The target was an HPt (histidine phosphotransfer) domain-containing protein from Endozoicomonas, and the sequence used may represent one domain of it. The site was a helical surface where nonpolar side chains lay among charged and polar ones. The binder was a 124-residue nanobody, numbered sequentially along its chain. All structures were modeled, so every effect on binding described here is a prediction, not a measurement.

Target sequence: MLDLTNLQQITDGNRAMLNSLLSEFVRTTDSDLKDLANAVSSQQKDLITRLSHRIKGAASIVGASELAELTGELETKGKQAHPDDSSELLNKIIDCYNDVSKEIDLYK

Starting nanobody: QVQLQESGGGLVQAGGSLRLSCATSTHLSDIGSIAWFRQAPGKEREFVAVLLLKIDFTDYANSVKNRFTISRDNAKNTVYLQMNSLKPEDTAVYYCAASNRSHWSDDSSKYANWGQGTQVTVSS

Co-folded model of the target and the binder:
């Protein structure tokens, strides 16, 4: 679920600027999630933590609060000494992002 | 609702190569994931490979890793499975399957849409 209130306030109603920020979010998050999936598959704890933190921050800015919450959970797992299997959480993150991305496409 | 059609199967000698195609009735951007499964006679259907279309992530069953490659052509609405260094144990009917979700899953029940399958036979 996407709440654009923050971006609309930041862009002061400028639709072209809002669409540009949403397009940048999608472009960068596509890339970061691919890198995150690889990091989870190879169990690279530090990379999982850094990528999860980055996606969480971007999701918060665009108002994708569920995506921010799920990536925050994965960030926490990356900091554990012996993290549990992260593949189920990653699947939830990817599905959530897919929904956010589709909502962005419909909005633009 | 997406319809899938496999092609490119056939008879090939061990060590040879084939490329399977999975043509989709919709743009690939409308699909979450496409997976390949195979079923040999008398065996259960098994996972071969998956492509998460949104993020272009791929994963493979251990038995085919480094021999098979999944790829896509957006302009043709087609996903490919390049199969190299084929072995007799690769003989099976190969299916492509689609989900509207980007699932990293080898569980066939997670895929709602299936092609009819294409036969691959590898002779020794």

In the starting CDR2, Lys54 and Asp56 formed salt bridges with target Asp30 and Lys34, respectively. Ile55 rested on target Leu33, Lys34 and Ile94, and Phe57 on Ala37 and Asn38. CDR3 residues 101–104 engaged the target around Asn91, Asp95 and Asp99. Every change below was made in the nanobody.

## Mutant 1

Lys54→Arg with Ser102→Gly was predicted to strengthen binding. Arg54 kept the salt bridge to target Asp30 and the packing on Tyr97, exchanging a hydrogen bond to Ser101 for contact with Asn98. Gly102 lost serine's backbone hydrogen bond to target Asp95. Arginine's longer reach may have helped, though neither change was isolated. This mutant became the current lead.

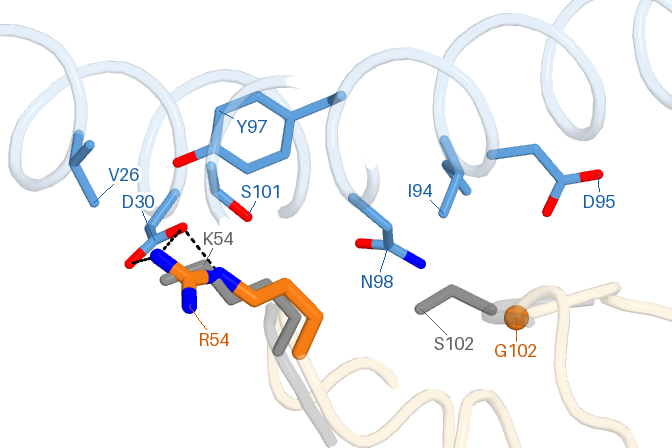
Lys54→Arg and Ser102→Gly near target Asp30, Asp95 and Tyr97, with old side chains gray, new ones orange and target residues blue. Here and below, any dashes link polar atoms that lie close in one sampled model; the text goes by what most predictions agree on, which may be fewer bonds.

## Mutant 2

Combining Arg54→Pro, Phe57→Trp and Arg101→Lys left the nanobody far less likely to bind, by the model. No reliable pose emerged. Proline could not reproduce arginine's salt bridge to target Asp30, one plausible cause among the three changes.

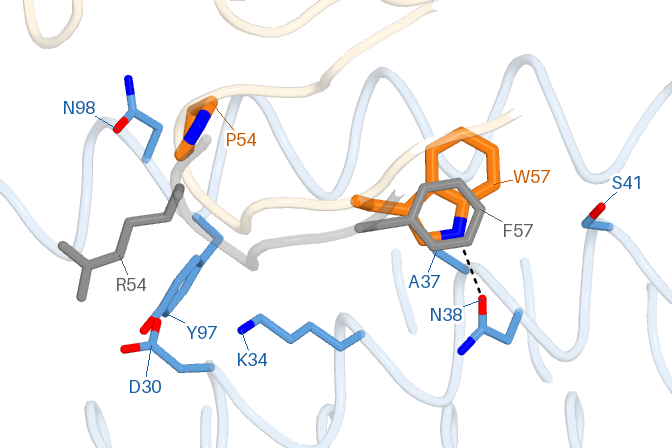
Arg54→Pro and Phe57→Trp near target Asp30, Asn38 and Tyr97.

## Mutant 3

Ile55→Leu, Asp56→Gly and Phe57→Gln were together predicted to weaken binding greatly, and the nanobody's placement became uncertain. Glutamine removed the ring covering target Ala37 and Asn38, while glycine may have loosened the loop.

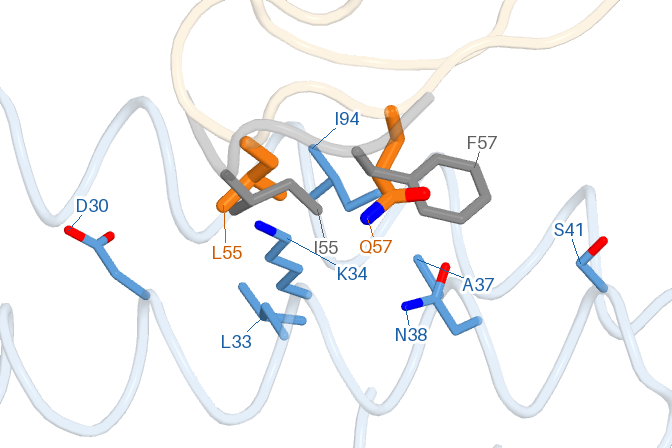
Ile55→Leu and Phe57→Gln beside target Leu33, Ala37 and Asn38.

## Mutant 4

With Ile55→Leu and His103→Phe, predicted binding weakened. Leu55 still met target Leu33 and Ile94 and added Asp30, while Phe103 lay against Asn91 as histidine had. Binder Arg54 lost contact with target Asn98, but these small shifts did not clearly explain the decline.

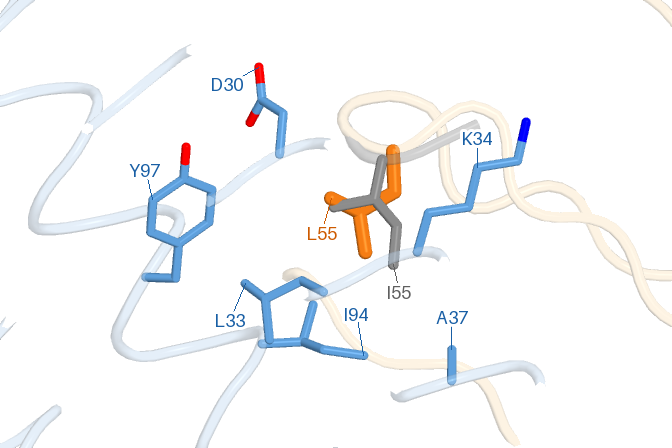
Ile55→Leu among target Asp30, Leu33 and Ile94.

## Mutant 5

The mutant carrying Leu52→Gly, Arg101→Thr and Gly102→Arg was much less likely to bind, by the model, and had no dependable pose. Threonine removed a positive charge beside target Asp95, and arginine may have been too bulky for glycine's place near Ile94 and Asn98.

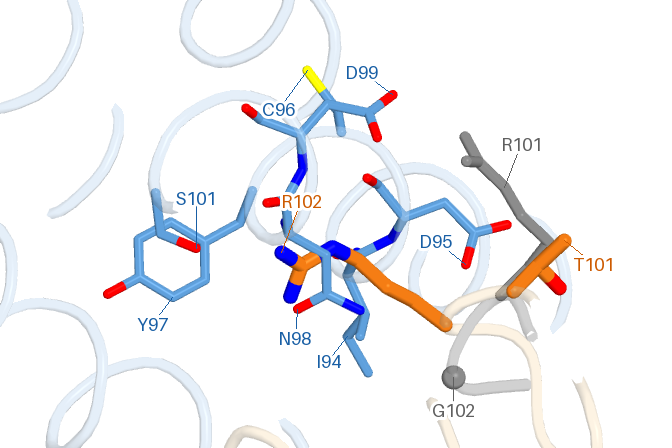
Arg101→Thr and Gly102→Arg laid onto the earlier design's pose, near target Ile94, Asp95 and Asn98.

## Mutant 6

Phe57→Pro with Arg101→Leu was predicted to weaken binding sharply. The model could not place this mutant with confidence. It lacked both the ring over target Ala37 and Asn38 and the positive charge near Asp95, and either loss could have mattered.

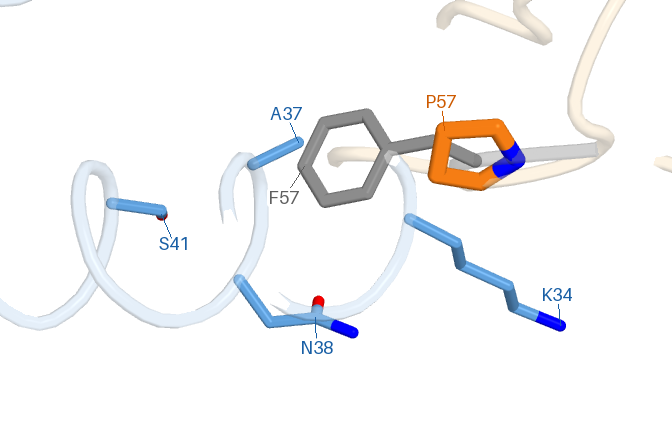
Phe57→Pro laid onto the earlier design's pose, beside target Ala37 and Asn38.

## Mutant 7

Phe57→Tyr, His103→Tyr and Ser108→Pro made the nanobody more likely to bind, by the model. Tyr57 preserved the packing on target Ala37 and Asn38, and Tyr103 extended from Asn91 to Asp95. Pro108, like serine, made no lasting contact. Elsewhere, Leu52 settled against target Ile94, and Arg54 left Asn98 but gained a salt bridge to target Asp105. Hydroxyl-bearing rings plausibly suited these partly polar surfaces. All three changes entered the current lead.

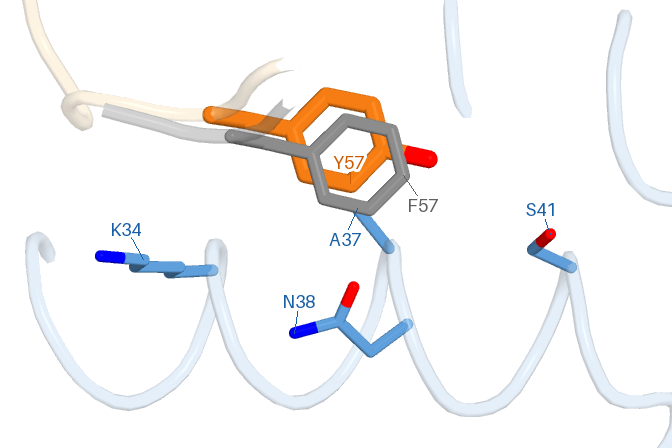
Phe57→Tyr beside target Ala37 and Asn38.

## Mutant 8

A large weakening of binding was predicted for Leu52→Val with Tyr103→Ile. Val52 only grazed target Ile94, and Ile103 lost Asp95 and scarcely reached Asn91. Binder Arg54 also lost its bridge to target Asp105. Both replacements were probably too short to maintain the packing.

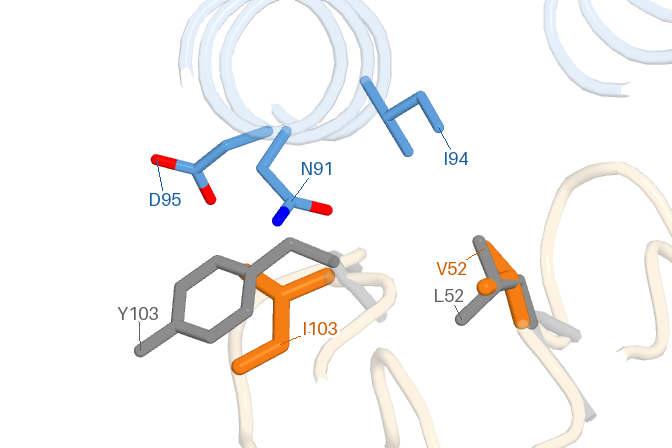
Leu52→Val and Tyr103→Ile facing target Asn91, Ile94 and Asp95.

## Mutant 9

Ile34→Met, Ile55→Gln and Trp104→Ser were jointly predicted to weaken binding. Gln55 kept target Leu33, touched Lys34 and hydrogen-bonded to Asn98, but gave up Ile94 and Tyr97, possibly a poor trade of nonpolar packing. Ser104 retained the backbone hydrogen bond to target Asn91, and Met34 stayed outside the interface. Binder Arg54 lost its bridge to target Asp105.

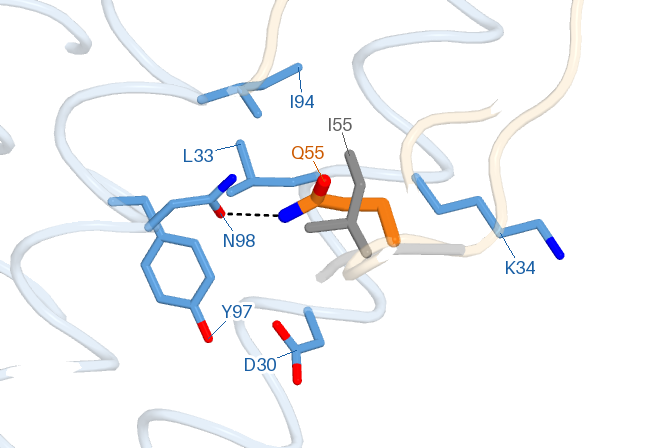
Ile55→Gln among target Leu33, Ile94, Tyr97 and Asn98.

## Mutant 10

By the model, Ile55→Trp, Asp56→Leu and Gly102→Tyr made binding far less likely. No convincing pose remained. Large rings at positions 55 and 102 may have crowded the target surface around Ile94, and leucine removed a negative charge beside target Lys34.

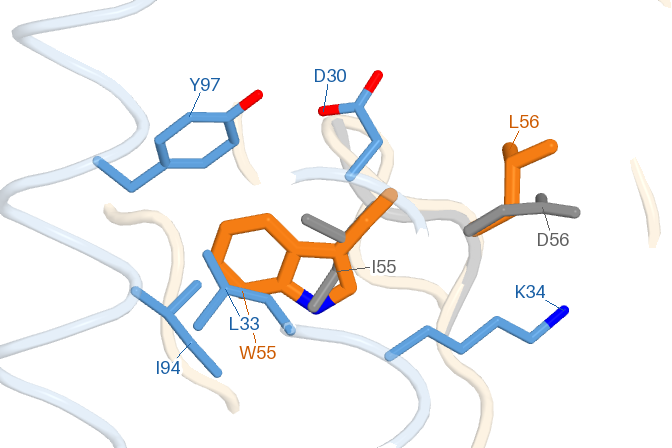
Ile55→Trp and Asp56→Leu laid onto the earlier design's pose, near target Leu33, Lys34 and Ile94.

## Mutant 11

Stronger binding was predicted for Gly32→Thr, Ile34→Met and Asn100→Ser. Thr32 brought CDR1 into the interface through a hydrogen bond to target Asn98, while Met34 and Ser100 made no persistent contact. Tyr103 gained packing on target Leu90 and a backbone hydrogen bond to Asn91. Ile55 shifted from target Ile94 and Tyr97 toward Asp30, and Asp56 lost its backbone hydrogen bond to Lys34. The new polar contacts may have outweighed the losses, and this mutant became the current lead.

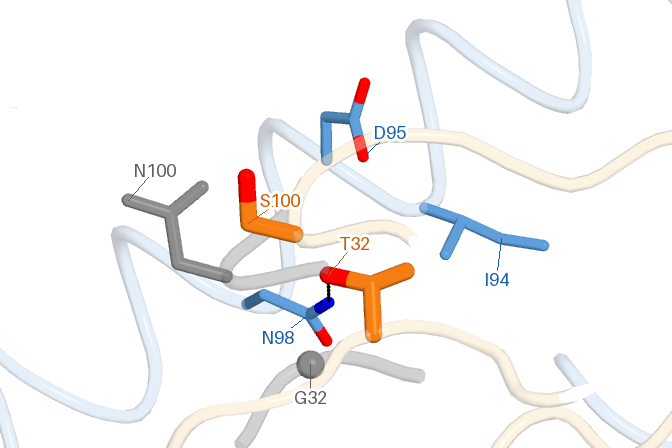
Gly32→Thr and Asn100→Ser near target Asp95 and Asn98.

## Mutant 12

Asp56→Ser with Tyr57→Asn was predicted to weaken binding severely, leaving no trustworthy pose. Asp56 had only brushed target Lys34, so losing the ring against Ala37 and Asn38 seemed the likelier cause.

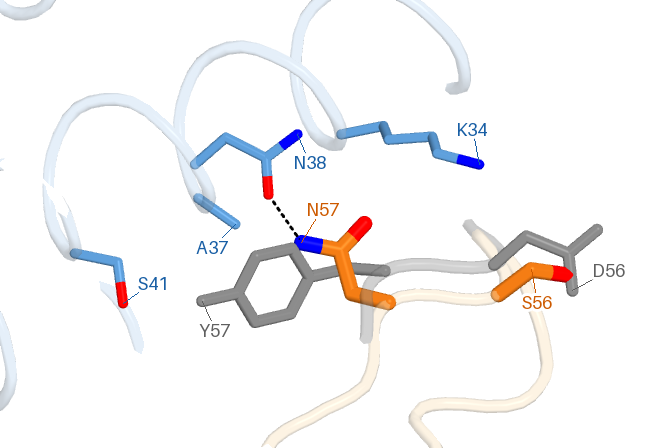
Asp56→Ser and Tyr57→Asn beside target Lys34, Ala37 and Asn38.

## Mutant 13

After Thr32→Met, Tyr57→Met and Tyr103→Arg, the nanobody was far less likely to bind, by the model, and its position was unresolved. The hydroxyl facing target Asn98 was gone, as were both tyrosine rings. Flexible chains probably substituted poorly for those flat packing surfaces.

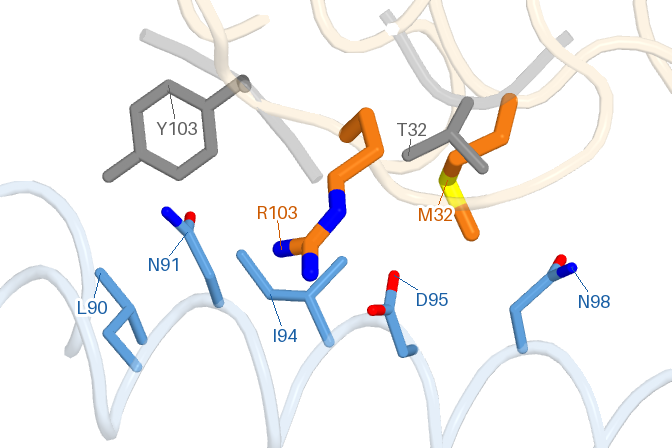
Thr32→Met and Tyr103→Arg near target Leu90, Asn91 and Asn98.

## Mutant 14

Predicted binding weakened markedly with Asp56→Trp, Thr58→Leu and Asp59→Asn. As before, positions 56 and 59 only skimmed target Lys34 and Ser41, and position 58 made no stable contact. However, Arg54 lost target Tyr97 and Tyr103 lost Ile94, suggesting an indirect effect on how the loops sat.

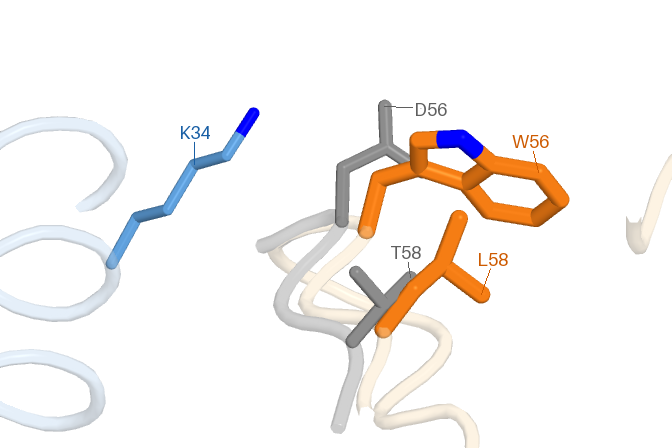
Asp56→Trp and Thr58→Leu with target Lys34.

## Mutant 15

Thr32→Gly, Met34→Val and Tyr103→Phe were predicted to weaken binding substantially. Gly32 lost the hydrogen bond to target Asn98, and Val34 made no contact. Phe103 still packed on target Asn91 but lost Leu90, Ile94 and the backbone hydrogen bond. Ile55 returned from target Asp30 to Ile94 and Tyr97, and Trp104 bonded to Asn91, apparently without compensating.

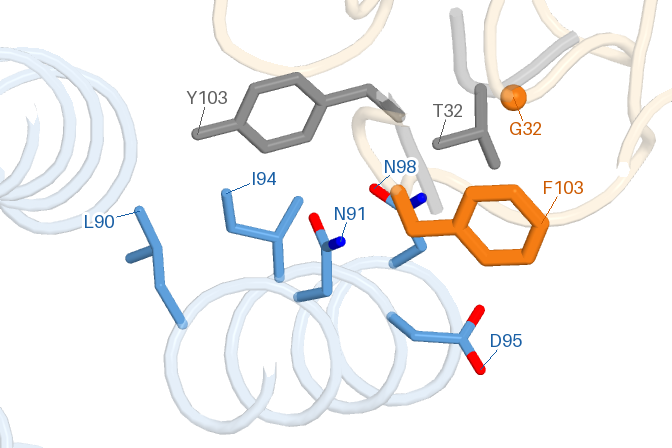
Thr32→Gly and Tyr103→Phe near target Leu90, Asn91, Ile94 and Asn98.

## Mutant 16

Arg54→Phe, Ile55→Phe and Tyr103→Phe gave a mutant much less likely to bind, by the model. It adopted a different pose, with Phe54 and Phe55 against a patch including target Ala58 and Ile61, and Phe103 hardly touching Ile10. Losing the salt bridge to target Asp30 may have released it from the original site.

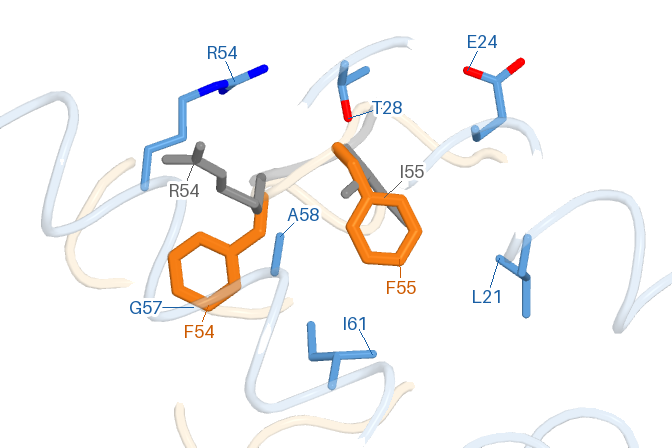
Arg54→Phe and Ile55→Phe near target Glu24, Thr28, Ala58 and Ile61, with the old binder laid onto the new pose.

## Mutant 17

For Ile55→Val, Tyr57→Leu and Gly102→Ser, the prediction was far weaker binding, with no well-defined pose. Serine had been compatible with the starting pose, so reduced packing across target Leu33, Ala37 and Asn38 was the more plausible explanation.

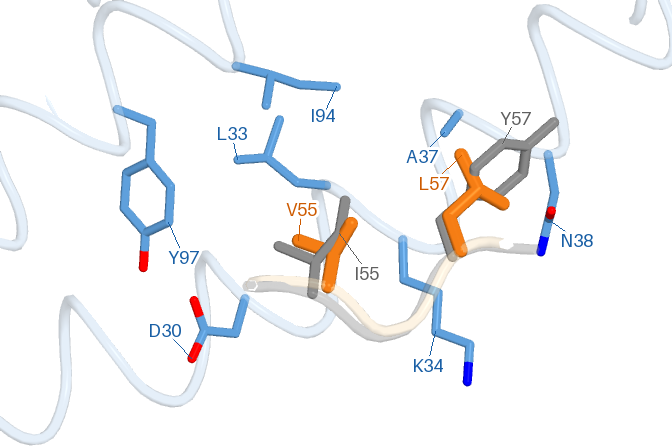
Ile55→Val and Tyr57→Leu beside target Leu33, Ala37 and Asn38.

## Mutant 18

Asp56→Thr, Tyr57→Trp and Gly102→Asn were predicted to weaken binding greatly. Thr56 remained marginal to target Lys34, while Trp57 packed on Ala37 and hydrogen-bonded to Asn38. Asn102 touched target Asp95 without glycine's backbone hydrogen bond. Leu52 lost target Ile94, and Trp104 gained Leu90. The added bulk may have unsettled the fit, though the contacts did not fully explain so large a drop.

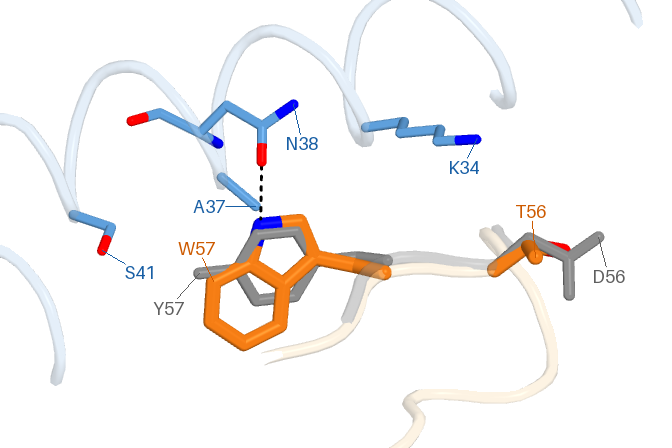
Asp56→Thr and Tyr57→Trp beside target Lys34, Ala37 and Asn38.

## The final design

Mutant 11 was the best design overall, with a confidently modeled interface and far stronger predicted binding than the start. It carried Gly32→Thr, Ile34→Met, Lys54→Arg, Phe57→Tyr, Asn100→Ser, Ser102→Gly, His103→Tyr and Ser108→Pro.

Final nanobody: QVQLQESGGGLVQAGGSLRLSCATSTHLSDITSMAWFRQAPGKEREFVAVLLLRIDYTDYANSVKNRFTISRDNAKNTVYLQMNSLKPEDTAVYYCAASSRGYWSDDPSKYANWGQGTQVTVSS

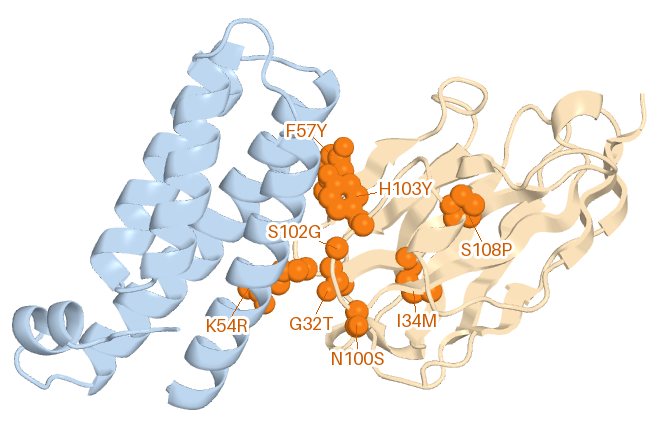
The final complex, with the target pale blue, the binder pale orange and side chains that differ from the start as orange spheres.

Because changes were always combined, the preferences at individual positions remained inferences. In CDR2, the predictions favored leucine at 52 against target Ile94, arginine at 54 pairing with Asp30, isoleucine at 55 over Leu33 and Lys34, and tyrosine at 57 across Ala37 and Asn38. In CDR3, they favored arginine at 101 bridging target Asp95 and Asp99, glycine at 102 with its backbone bonded to Asp95, and tyrosine at 103 against Leu90, Asn91 and Ile94. In CDR1, threonine at 32 supplied a hydrogen bond to target Asn98.

The predictions disfavored combinations that removed the positive charge at binder position 54 or 101, replaced Ile55 or Asp56, or put bulk at 102. The same held for replacing Tyr103, even with phenylalanine, and for any residue tried at 57 other than phenylalanine or tyrosine.